Designing a minibinder for a Clostridium winged helix-turn-helix regulator

This site on a Clostridium winged helix-turn-helix transcriptional regulator mixes hydrophobic side chains with lysines, histidines and hydroxyl groups. A binder must cover the greasy surface without leaving the polar groups short of partners. Every complex described here is modeled, and every binding outcome is a prediction drawn from those models.

Target: MNQQLTNYAEEFVDIFRSLHKSFKSHIIKEACNYGFTVPQVLLMHELYHNPGITLNELSKKLSLSKSTVSGIIDRLEKNEYIVKEIPEENRRIVKISLSEKALKHQKWINNIKTQHLSELFNKLGLEETEKIIDAFRKLNDVVTTYNENN

Starting binder, 72 residues: SMSFSEKANRVLRMAYGLAKNNDDDRAREVLSEAESVYEEISESDDEDKPELAELAQEAIDYAKSFLRLSNL

The binder meets the target mainly through its third helix and C-terminus, helped by the region around its first loop. Each mutant is made from, and compared with, the baseline: the best design so far.

1. What happens when the binder takes N22K, L67Y and L72V? Prediction: the mutant is predicted to bind worse, and the starting design remains the baseline. Loop residue N22 hydrogen-bonds to the backbone of target K21, terminal L72 packs against target I27, L42 and H45, and L67 only grazes the target. The mutant has no reliable pose, so the loss cannot be traced to one mutation.

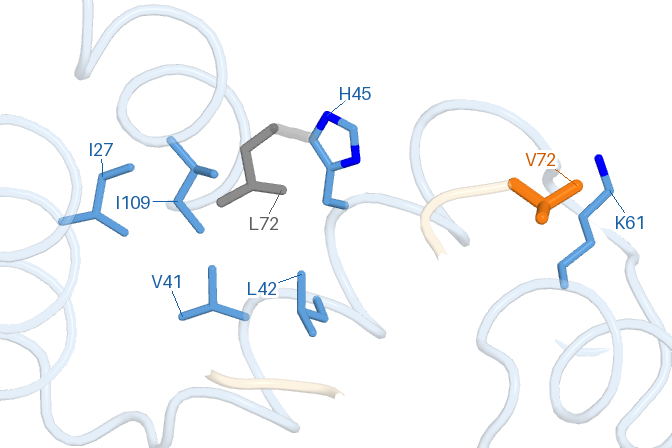
L72V, with the mutant laid onto the earlier pose, shows the old side chain in gray, the new in orange, and target I27, L42 and H45 in blue. These views use one predicted model apiece and draw its polar contacts as dashes; some don't hold up in repeat predictions, and the text doesn't count them.

2. How do S65A and N71D, both in helix 3, affect binding? Prediction: they are predicted to boost binding greatly, giving a new baseline. Like serine, A65 touches target P39, but it brings no hydroxyl to that nonpolar ring, which may help. D71 loses a faint contact with target H45, while binder Y62 gains target V38 and binder F66 gains packing against target K24. Neither mutation is tested alone.

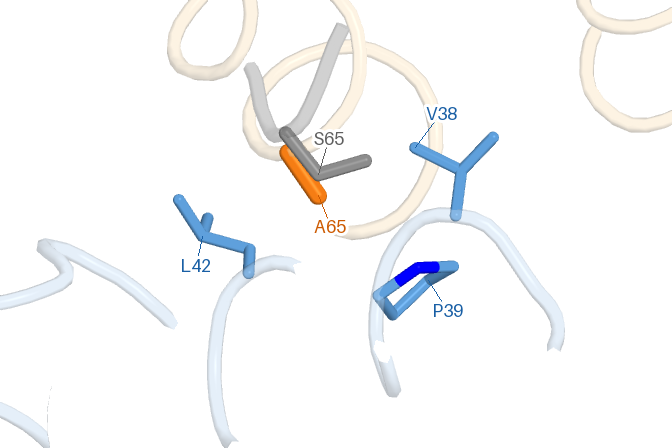
S65A is shown beside target V38, P39 and L42.

3. What does Y62I do in helix 3? Prediction: the predicted effect is strongly negative. The tyrosine lies against target V38 and P39, whereas isoleucine only brushes P39. Binder F66 also stops packing against target K24. A shorter, branched side chain probably cannot cover this patch as a flat ring does.

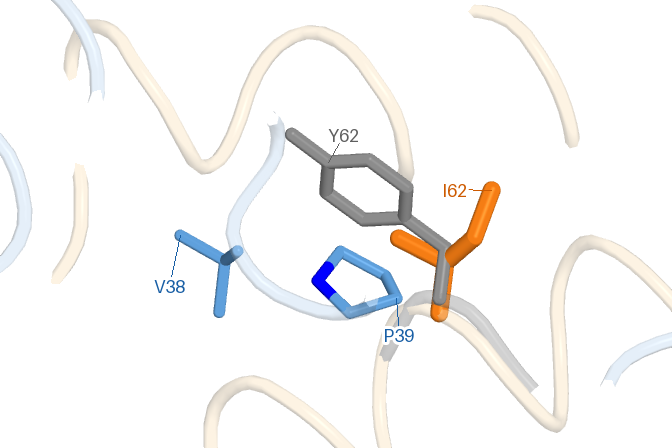
Y62I is shown with target V38 and P39.

4. How does the binder respond to D61E? Prediction: it is predicted to bind much worse. From helix 3, D61 packs against target L64 and T68 and hydrogen-bonds to target S65, including its backbone, and T68. Glutamate keeps the charge, yet no dependable pose emerges. Its extra methylene probably puts the carboxylate out of register with those partners.

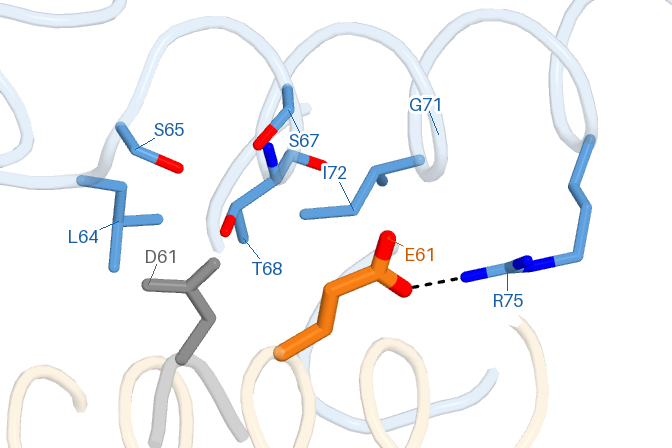
D61E is shown among target L64, S65 and T68.

5. What follows from pairing N22S with D61H? Prediction: the pair is predicted to diminish binding sharply, leaving the pose uncertain. Serine shortens the binder loop residue that hydrogen-bonds to target K21 and S25, while histidine replaces the carboxylate facing target S65 and T68. Either mutation could disrupt a polar anchor.

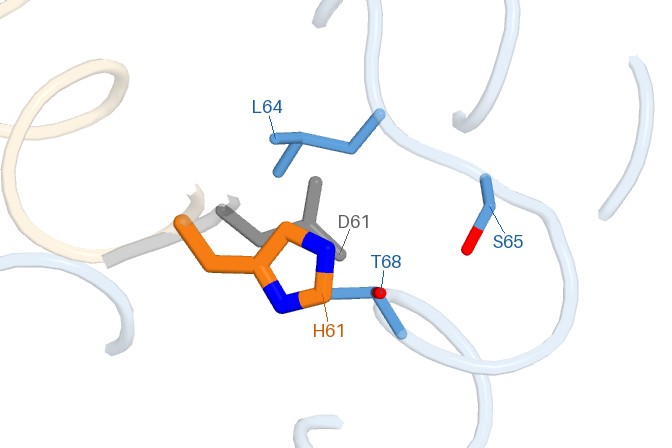
D61H is shown near target L64, S65 and T68.

6. What is the effect of L67R with L72F? Prediction: the predicted effect is strongly negative, with no settled pose. Binder L67 scarcely meets target K24, while L72 rests on target H45 and bonds through its backbone to target K113. A rigid ring may crowd that spot, or arginine may be repelled by nearby lysines; the two are not separated here.

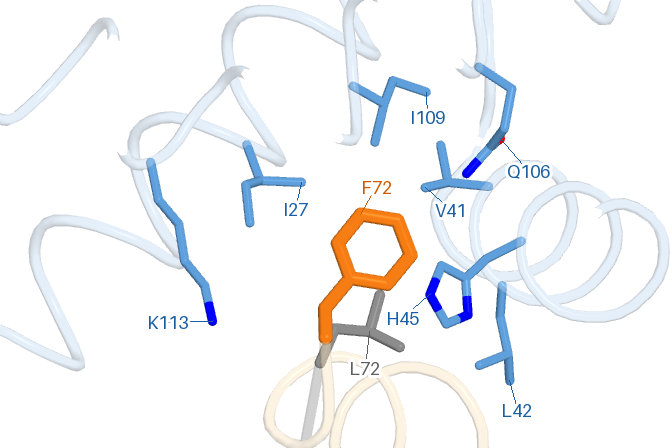
L72F is shown with target I27, L42, H45 and K113.

7. How does the combination A19D, K64E and F66P fare? Prediction: this mutant is predicted to bind far worse and has no trustworthy pose. Binder A19, in helix 1, and K64 touch the target only lightly, but F66 packs against target K24 and I28. Proline removes that ring and may distort helix 3, while D19 could put a charge beside hydrophobic target I28 and V38.

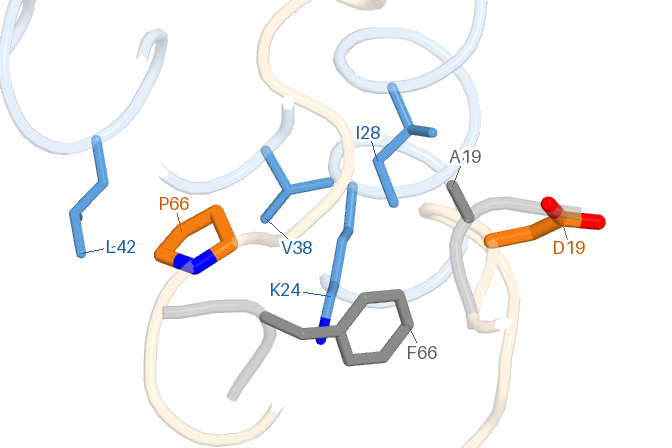
F66P and A19D are shown near target K24, I28 and V38, with the mutant laid onto the earlier pose.

8. What comes of Y62F, F66L and L69K together? Prediction: they are predicted to diminish binding greatly, and the binder cannot be placed with confidence. All three helix 3 positions contact the target, with L69 against target K24, I28 and V38. Lysine there would bring a positive charge to a largely greasy surface beside another lysine. The lost hydroxyl at 62 or ring at 66 may also matter.

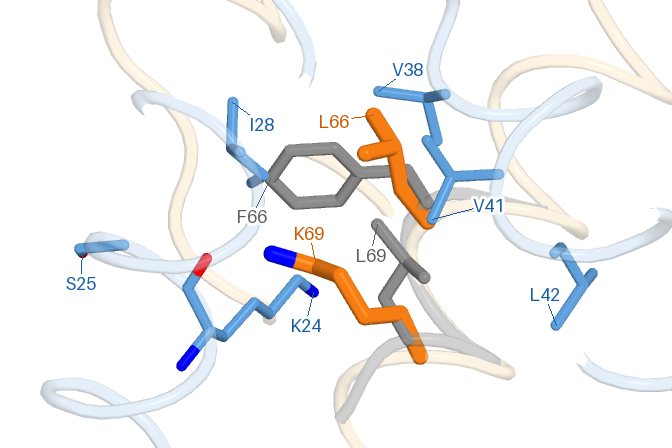
L69K and F66L are shown by target K24, I28 and V38, with the mutant laid onto the earlier pose.

9. What do D61S, K64L and L69F produce? Prediction: the predicted effect is large and negative, with no reliable pose. Serine may be too short to replace the bonds from binder D61 to target S65 and T68, and phenylalanine may overfill the space by target I28 and V38. Binder K64 has little contact to lose, though no single cause is established.

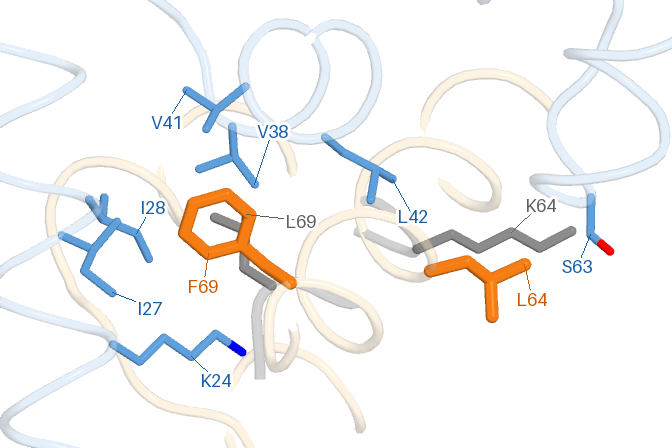
L69F and K64L are shown with target K24, I28, V38 and S63.

10. What does L72I do at the C-terminus? Prediction: it is predicted to boost binding and joins the baseline. Leucine packs only against target H45, whereas isoleucine reaches target I27, L42 and H45 and keeps the backbone bond to target K113. Binder K64 also gains a bond to the backbone of target S63. The two side chains are isomers, so the gain likely comes from shape.

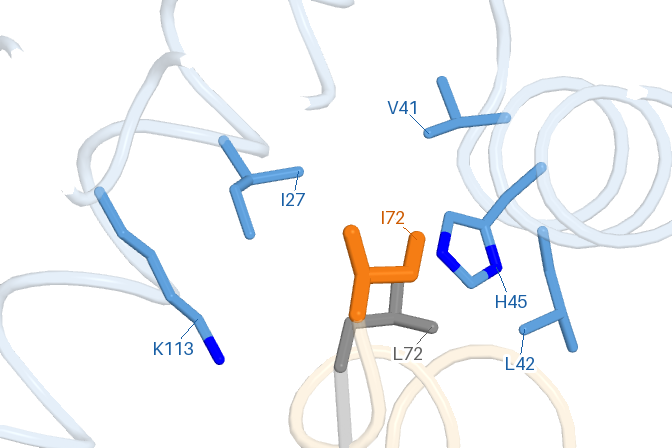
L72I is shown among target I27, L42, H45 and K113.

11. What is the result of F66A? Prediction: the mutant is predicted to bind much worse. Phenylalanine packs against target K24 and I28 and bonds to K24 through its backbone; alanine merely grazes target V38. Binder N22 also loses its hydrogen bonds to target K21 and S25. The ring therefore seems both to cover hydrophobic surface and to steady the neighboring loop contacts.

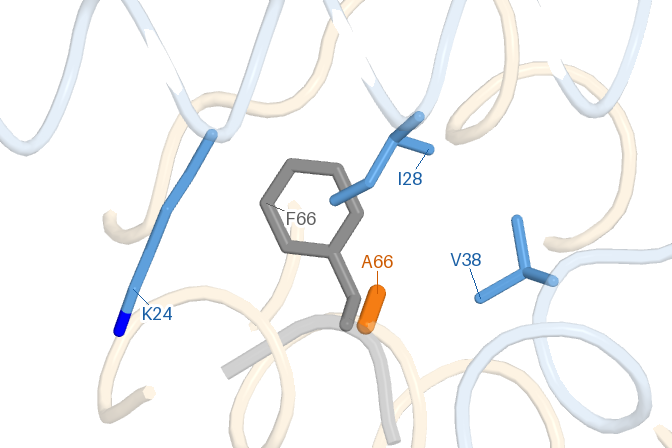
F66A is shown with target K24, I28 and V38.

12. How does A65V change binding? Prediction: the predicted effect is negative. Valine extends the contact from target P39 to target V38, L42 and L64, but binder Y62 loses V38 and binder F66 loses its packing on target K24. The added bulk may wedge the helix away from its preferred position.

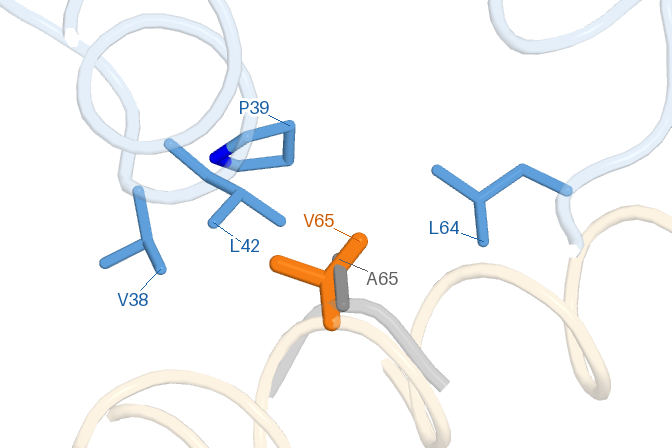
A65V is shown amid target V38, P39, L42 and L64.

13. What happens with A19P, Y62W and S70G? Prediction: the trio is predicted to bind better, and all three mutations carry forward. W62 keeps target P39 and trades target V38 for T37, plausibly offering a broader ring to this patch. G70 makes a backbone bond to target K113, which serine only skims, and P19 stays in light contact. The credit cannot be divided among them.

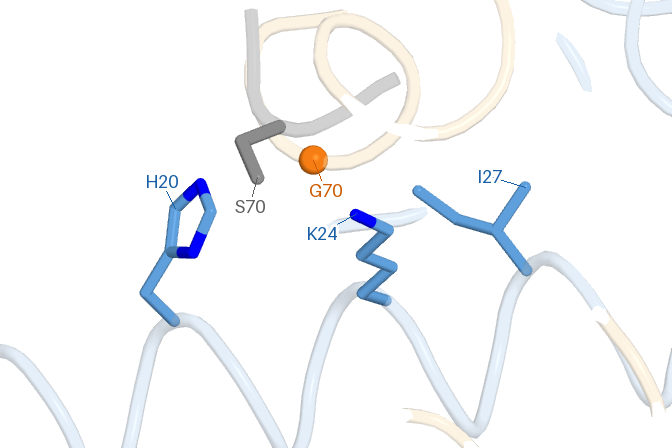
S70G is shown near target H20, K24 and I27.

14. Where does A65M leave the design? Prediction: it is predicted to diminish binding. Methionine reaches beyond target P39 to the target's L42, L64 and I72, yet binder W62 loses target T37 and binder F66 loses target I28. As with valine, a larger residue appears to gain contacts at its aromatic neighbors' expense.

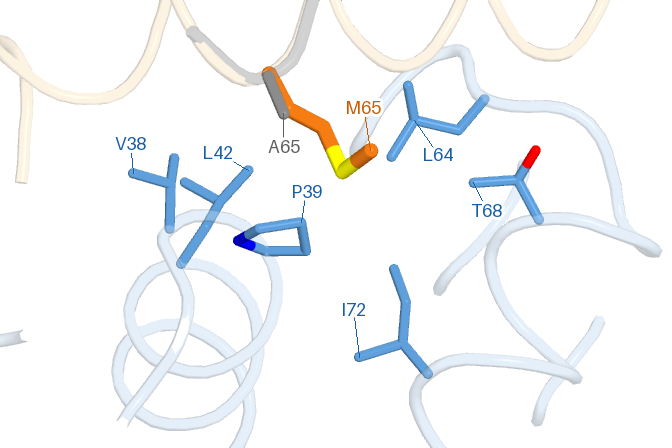
A65M is shown with the target's P39, L42, L64 and I72.

15. How do E58N and W62L compare with the baseline? Prediction: this mutant is predicted to bind worse. Binder position 58 barely reaches target T68 in either form. L62 gives up target T37 and only skims P39, echoing Y62I. Losing the ring is the likelier cause, although E58N may contribute.

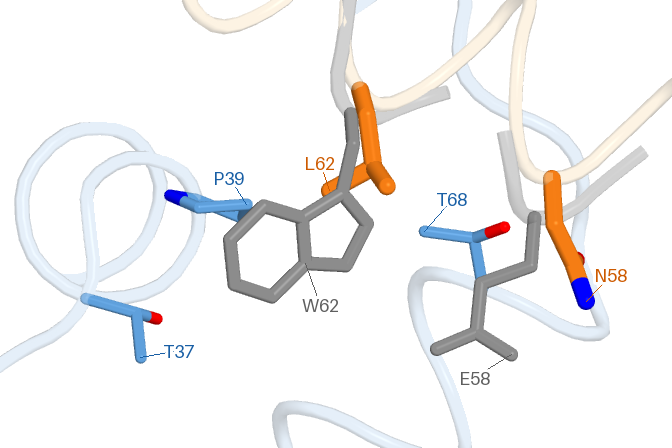
W62L and E58N are shown beside target T37, P39 and T68.

16. What do F66N and L69F do together? Prediction: the predicted effect is sharply negative, and no clear pose remains. Asparagine replaces the binder ring lying on target K24 and I28 with a small polar group. Phenylalanine enlarges binder L69, which in this baseline sits against target I27, V38 and V41. Either mutation might spoil the packing.

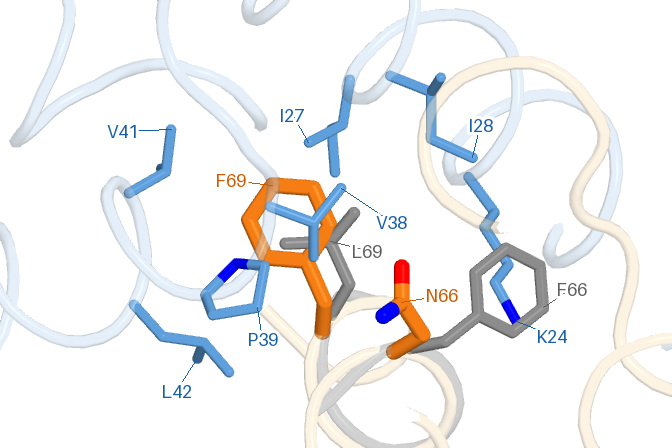
L69F and F66N are shown among target K24, I27, I28, V38 and V41.

17. What is the outcome of A59G with L69V? Prediction: the pair is predicted to boost binding and becomes the baseline. Binder position 59, in helix 3, has no persistent target contact before or after. V69 keeps target V38 and exchanges target I27 and V41 for K24, while binder E54 loses a bond to target S67. These contacts do not explain the gain, and neither mutation is isolated.

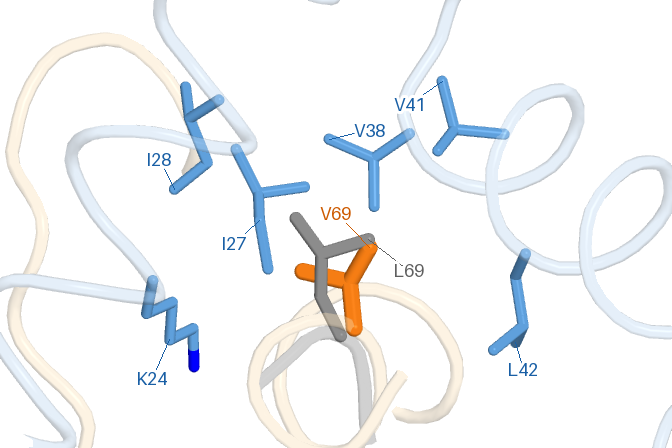
L69V is shown with target K24, I27, V38 and V41.

The best design carries A19P, A59G, Y62W, S65A, L69V, S70G, N71D and L72I. It is predicted to bind far better than the starting binder, with a confidently modeled interface.

Final binder: SMSFSEKANRVLRMAYGLPKNNDDDRAREVLSEAESVYEEISESDDEDKPELAELAQEGIDWAKAFLRVGDI

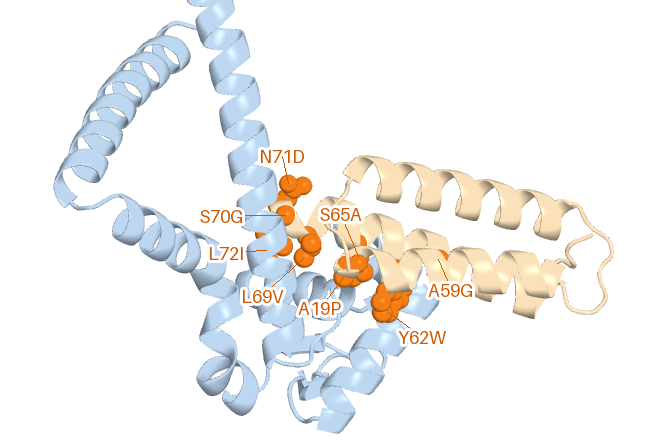
The whole final complex shows the target in pale blue, the binder in pale orange, and side chains that differ from the start as orange spheres.

For this target, the predictions favor a closely fitted helix with polar anchors around it. Binder position 61 suits aspartate, bonding to target S65 and T68. Positions 62 and 66 suit aromatic rings: tyrosine or tryptophan over target P39, and phenylalanine against target K24 and I28. Position 65 is best kept as small as alanine, position 69 accommodates leucine or valine by target V38, and position 72 prefers isoleucine to leucine near target I27 and H45.

The final model also keeps binder N22 bonded to target K21 and S25, binder D24 in a salt bridge with target K24, and binder R68 bonded to the backbone of target K61 and L62. Binder G70 and D71 both bond to target H20. None of these five positions is tested alone.

The predictions argue against lengthening D61, removing either aromatic ring or enlarging A65, even when that adds contacts. Lysine or phenylalanine at 69 and phenylalanine at 72 also look unfavorable, though that evidence comes only from combined mutations.